User: The target is a glyoxalase/fosfomycin resistance/dioxygenase domain-containing protein from Treponema socranskii: MVFDHVCLQVSDILWCIQLFSDVFGMKISKHSGDLSHPSQVWLDAVLQLNEVKNATDNGTGIFGHLACCVPDTDAIIKKLYAYGGKSLPQGINWVQLPNGIILEILQQE

The starting design is an 83-residue minibinder: SMNASQQIRRNRREWKHAMTKLILELLYALGQVRENAGGPADEARLQRKVYARLAPKMHAEKAAYERELARLLRKRRRERRAQ

Modelled complex:
Amino acid sequence: MVFDHVCLQVSDILWCIQLFSDVFGMKISKHSGDLSHPSQVWLDAVLQLNEVKNATDNGTGIFGHLACCVPDTDAIIKKLYAYGGKSLPQGINWVQLPNGIILEILQQE
Amino acid sequence: SMNASQQIRRNRREWKHAMTKLILELLYALGQVRENAGGPADEARLQRKVYARLAPKMHAEKAAYERELARLLRKRRRERRAQ
């Protein structure tokens, strides 16, 4: 298994972009919406930020999902269901665990 | 042996894996600060310690990735000229 990216749900995307740029040297690699105030960005293709109005953490971010590349997606998804995981509307490769963690399961190349 | 295009894709996958691990470590460390801090000033102080520890690692990882990508892009250009 290899990690692909992390998604965070944030209430102030511009502040978060500035933090990760200034402190960690990350750059916007992709965006959705107006670049002056995007609704979503990818930083260095590994950190996805989604702006949401109801983030409960005053701009520090809520964990959105973790994307993992695996050799056999069907086998991993079946095991996640055995741990009490449930499918999500985004697709069969999206599983929410009983503790609220959301995983996106990707086919390893 | 892999050609440059294949090496670029592998380098990118290794980069995404390594950097995602550092991001997860950052989130864990910030979660521990939030849980353990004795108030806003203490939280800010502890956050700065997390940043000081992890930012150099993330900068170094990015610099190493960019250096290898630049090398592989030059290799790919040479391979395409030889075709």

How does it sit?

Model: Helix 1 lies along the target's strands, including Phe3, Val6 and Val46, while helix 2 covers the target's helical Val23 and Phe24. Salt bridges link binder Arg13, Lys16 and Lys62 to target Glu109, Asp4 and Asp44, respectively. All structures and outcomes here are computed, and none is confirmed by experiment.

User: With that design as the baseline, what happens with binder Leu27 to Phe and Leu54 to Trp?

Model: The pair is predicted to be severely damaging. Leu27 normally packs against target Leu8, and Leu54 grazes target Phe24. The candidate has no reliable pose, so crowding by either larger ring is only a guess.

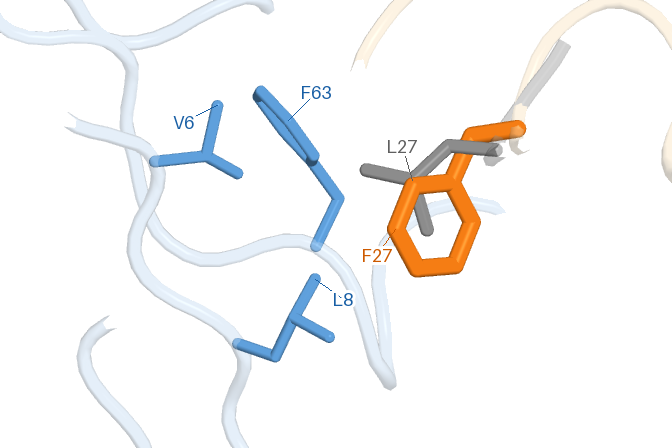
Leu27 to Phe near target Val6, Leu8 and Phe63, with the old side chain gray, the new one orange and target residues blue. These views use one predicted model apiece and draw its polar contacts as dashes; some don't hold up in repeat predictions, and the text doesn't count them.

User: What about Arg34 to Lys?

Model: Predicted binding is essentially unchanged. Both positive side chains in helix 1 merely brush target Asp57, so little seems to depend on the choice. Arg34 stays.

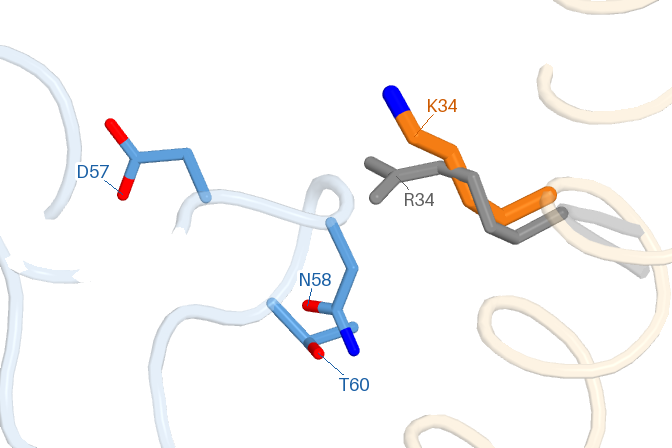
Arg34 to Lys near target Asp57, Asn58 and Thr60.

User: Arg13 to Gly with Leu24 to Phe?

Model: The modelled interface deteriorates. Glycine gives up the salt bridge to target Glu109, while the new ring trades target Phe3 and Val6 for Phe63, keeping Leu66. Either substitution could be responsible.

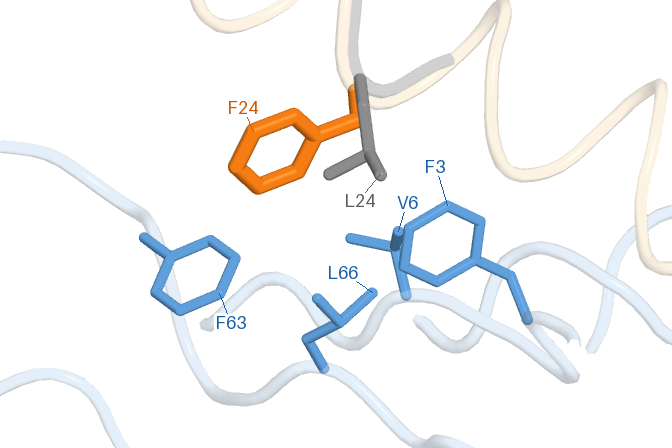
Leu24 to Phe among target Phe3, Val6, Phe63 and Leu66.

User: Leu26 to Phe?

Model: This is computed to be unfavorable. Like leucine, the ring meets target Phe20 and Phe24, but binder Tyr51 loses contact with that same Phe24. The extra bulk may disturb how the two helices share it.

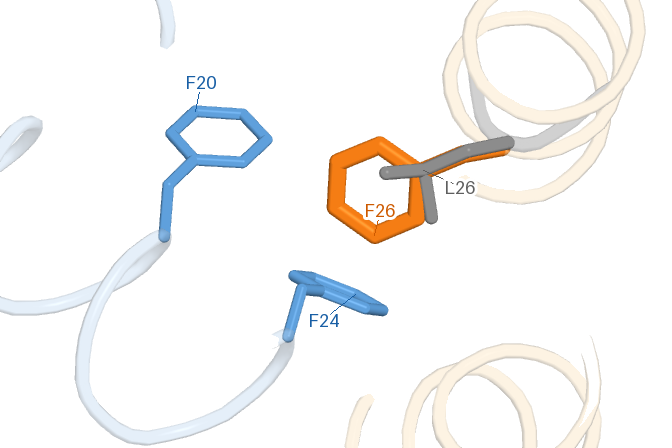
Leu26 to Phe beside target Phe20 and Phe24.

User: And Leu24 to Phe alone?

Model: Predicted binding is reduced, even with Arg13 present. The ring touches target Val6, Phe63 and Leu66 but leaves Phe3, suggesting that branched leucine fits this hydrophobic patch better.

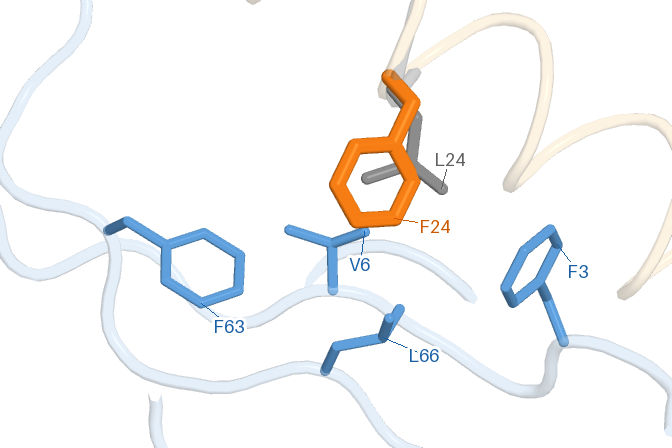
Leu24 to Phe with target Phe3, Val6, Phe63 and Leu66.

User: How does Met58 to Phe fare?

Model: It is predicted to be advantageous and joins the baseline. From helix 2, methionine packs against target Phe24; phenylalanine also reaches target Met26, probably covering more nonpolar surface. Binder Leu27 picks up target Phe63, although binder Lys62 packs less against target Asp44.

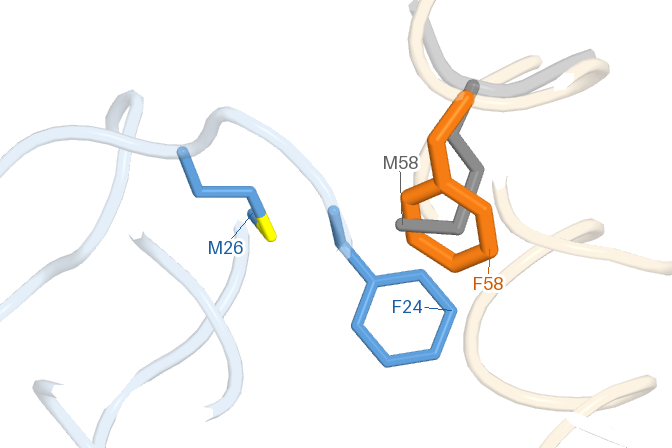
Met58 to Phe beside target Phe24 and Met26.

User: Arg12 to Leu plus Leu26 to Val?

Model: Together they are computed to be unfavorable, so neither is kept. Position 12 loses only a glancing contact with target Ala45. The shorter valine holds target Phe24 but misses Phe20, making it the likelier cause.

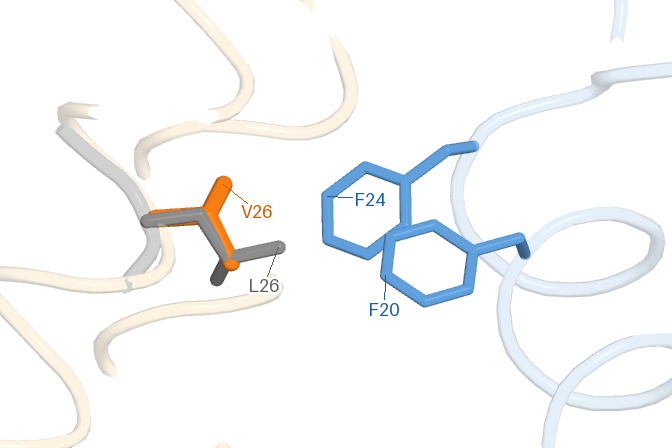
Leu26 to Val beside target Phe20 and Phe24.

User: Gln47 to Glu and Lys62 to Phe?

Model: These are predicted to be tolerated, with no real gain, and the baseline stands. Glu47 drops glutamine's hydrogen bond to the target's Asn58 backbone. Phe62 replaces lysine's bonds to target Gly25 and Asp44 with packing on those residues and Met26, while binder Phe58 loses that methionine. Gains and losses may cancel.

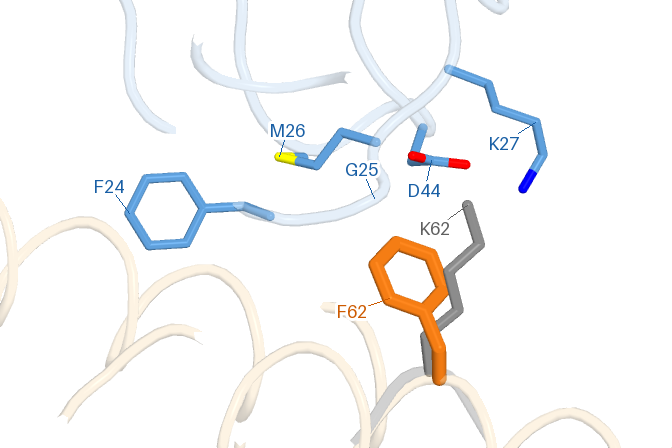
Lys62 to Phe near target Gly25, Met26 and Asp44.

User: What does Lys16 to Phe do?

Model: Predicted binding is sharply reduced. Lysine in helix 1 both packs against target Val46 and pairs with target Asp4. Phenylalanine touches target Ala45 and Val46 but cannot form the salt bridge, which probably explains the drop.

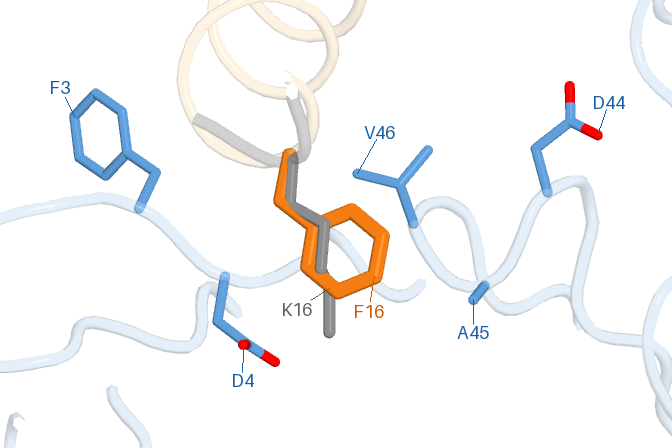
Lys16 to Phe near target Asp4, Ala45 and Val46.

User: Lys16 to Glu with Phe58 to Thr?

Model: The modelled interface deteriorates badly, leaving no dependable pose. Glutamate could repel target Asp4, and threonine offers less surface to target Phe24 and Met26, but their effects cannot be separated.

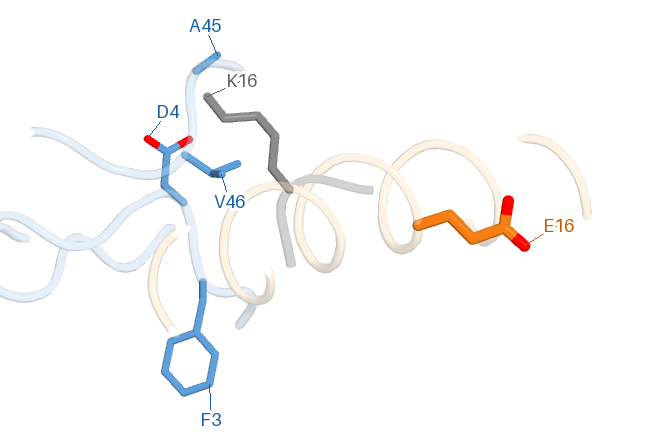
Lys16 to Glu, laid onto the baseline's pose, near target Asp4 and Val46.

User: Trp15 to Tyr?

Model: The modelled interface improves, and Tyr15 is carried forward. Tryptophan rests against Asp44 in a target loop, whereas tyrosine hydrogen-bonds to it, plausibly a better match for a carboxylate. Binder Met19 also gains target Met26, and binder Arg34 bonds to the target's Asn58 backbone.

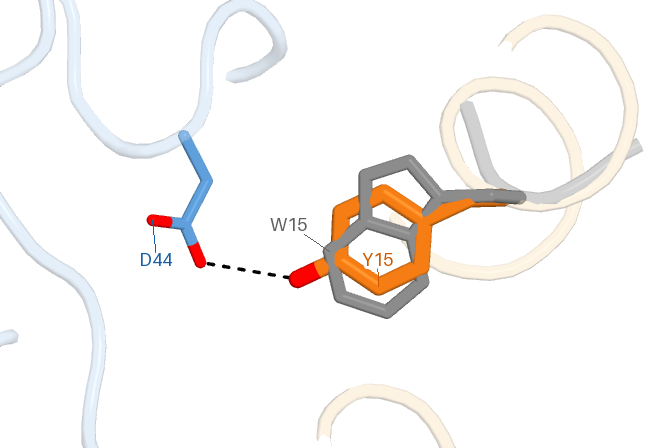
Trp15 to Tyr beside target Asp44.

User: His17 to Thr?

Model: That is predicted to be damaging. Threonine keeps histidine's packing and backbone hydrogen bond with target Phe3 but loses target Val2, apparently lacking the ring's reach along the strand. Binder Leu24 also slips off that Phe3.

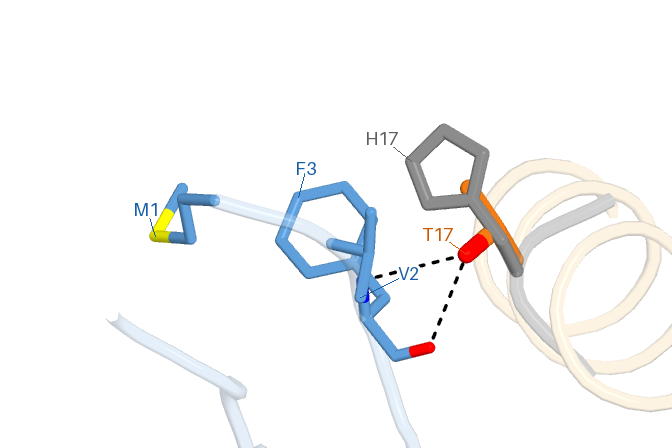
His17 to Thr beside target Met1, Val2 and Phe3.

User: Thr20 to Val together with Lys21 to Ile?

Model: Predicted binding is improved, and both enter the baseline. Position 20 still touches target Phe3 and His5, and position 21 target Phe3, while binder Ile23 and Leu24 actually shed some packing. The contacts alone do not explain the gain. Nonpolar side chains may be easier to bury against Phe3, though neither can be credited individually.

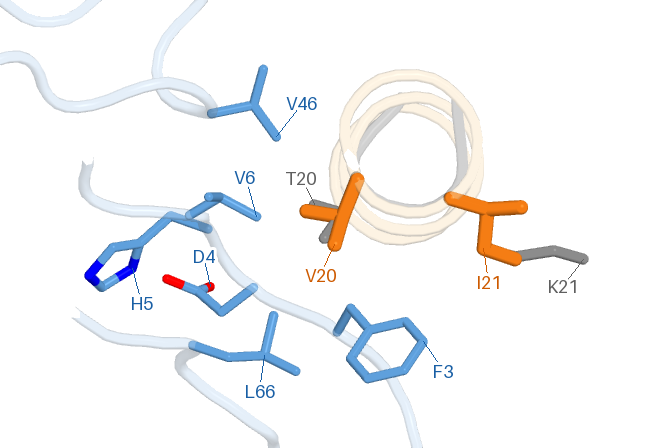
Thr20 to Val and Lys21 to Ile near target Phe3, Asp4 and His5.

User: Lys16 to Arg and Tyr51 to Leu?

Model: This candidate is computed to be strongly unfavorable. Arginine preserves the salt bridge to target Asp4, though it packs less against it. Tyr51 by now spans target Leu19, Val23 and Phe24, and leucine reaches only the last. That loss is a plausible cause, but arginine may contribute.

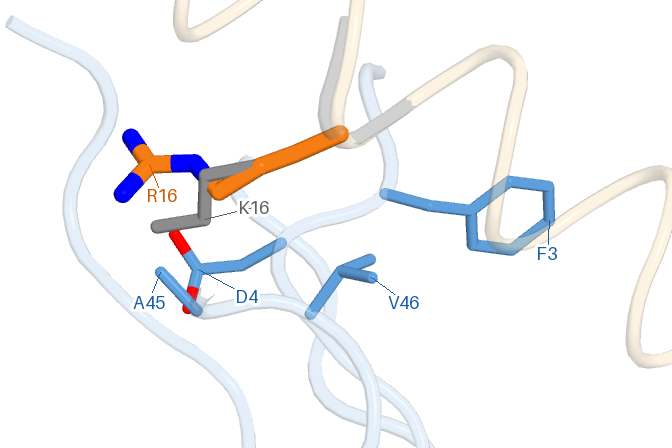
Lys16 to Arg near target Asp4 and Val46.

User: Tyr51 to Val with His59 to Leu?

Model: Predicted binding is reduced. Valine likewise retains only target Phe24. Leu59 loses histidine's hydrogen bond to the target's Val23 backbone and just skims Phe24. Both seem to loosen helix 2's hold on the target helix.

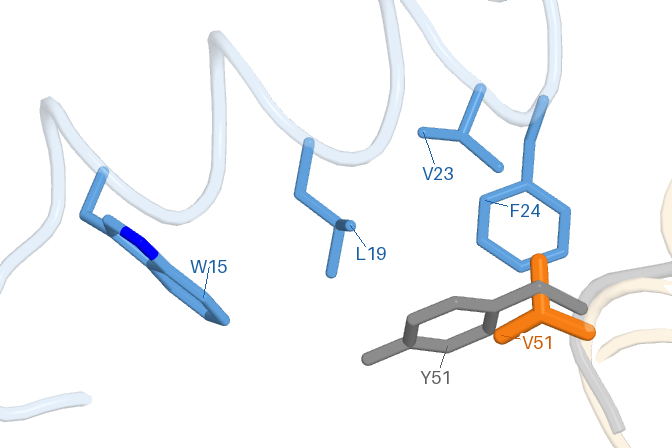
Tyr51 to Val near target Leu19, Val23 and Phe24.

User: Phe58 to Ala?

Model: The substitution is computed to be unfavorable. Alanine touches target Phe24 but cannot reach target Met26. Binder Tyr51 and Ala55 lose that Phe24 as binder Leu22 and Ile23 move onto it, suggesting that the large ring helps position helix 2.

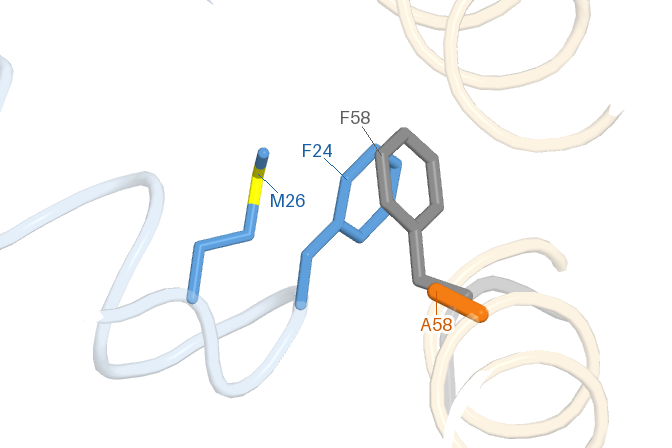
Phe58 to Ala beside target Phe24 and Met26.

User: Ala55 to Glu?

Model: It is predicted to be highly damaging. Alanine sits against target Val23 and Phe24; glutamate keeps only Val23. Binder Tyr51 loses that Val23, and binder His59 loses target Phe24. A longer, charged side chain probably cannot fit this snug, nonpolar spot.

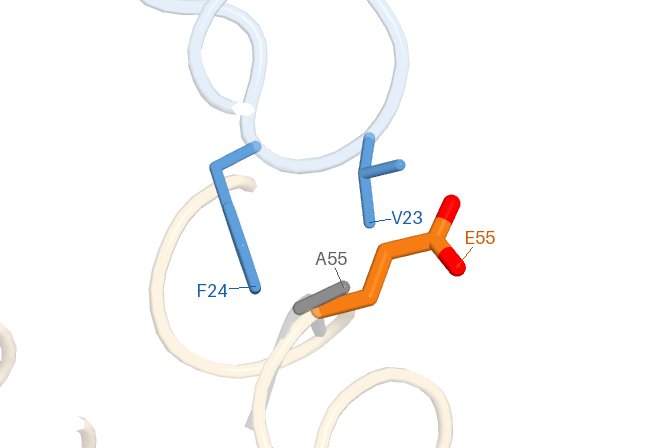
Ala55 to Glu beside target Val23 and Phe24.

User: Which design comes out best overall?

Model: The one combining Trp15 to Tyr, Thr20 to Val, Lys21 to Ile and Met58 to Phe. Its predicted binding is greatly improved over the start, and its interface is modelled with confidence.

Its sequence is: SMNASQQIRRNRREYKHAMVILILELLYALGQVRENAGGPADEARLQRKVYARLAPKFHAEKAAYERELARLLRKRRRERRAQ

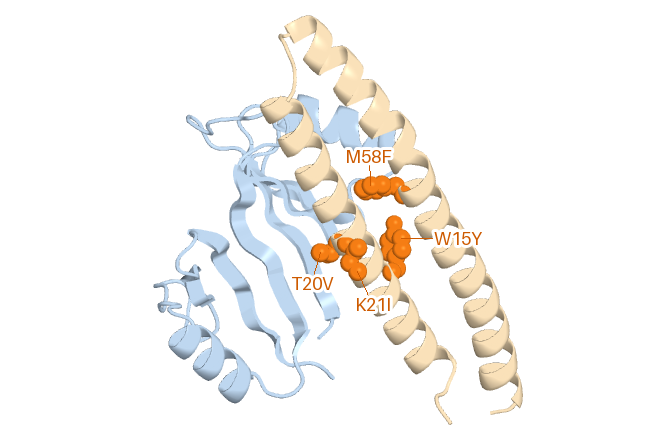
The final complex, with the target pale blue, the binder pale orange and side chains that differ from the start as orange spheres.

User: So what does this target want from a binder?

Model: The predictions favor a close-fitting hydrophobic core with specific polar partners around it. On binder helix 1, that means Lys16 for target Asp4, Tyr15 for target Asp44 and His17 along the target's first strand. The nonpolar Val20 and Ile21 pair suits target Phe3, and leucine is preferred at binder positions 24 and 26.

On helix 2, they favor tiny Ala55 and aromatic Phe58 around target Phe24. Tyr51 and the hydrogen-bonding His59 look worth keeping, though the evidence comes only from paired substitutions. Binder positions 34, 47 and 62 appear more forgiving.

The predictions argue against phenylalanine at binder positions 24 and 26, removing the positive charge at 16, shrinking 17 or 58, and placing a bulky acid at 55.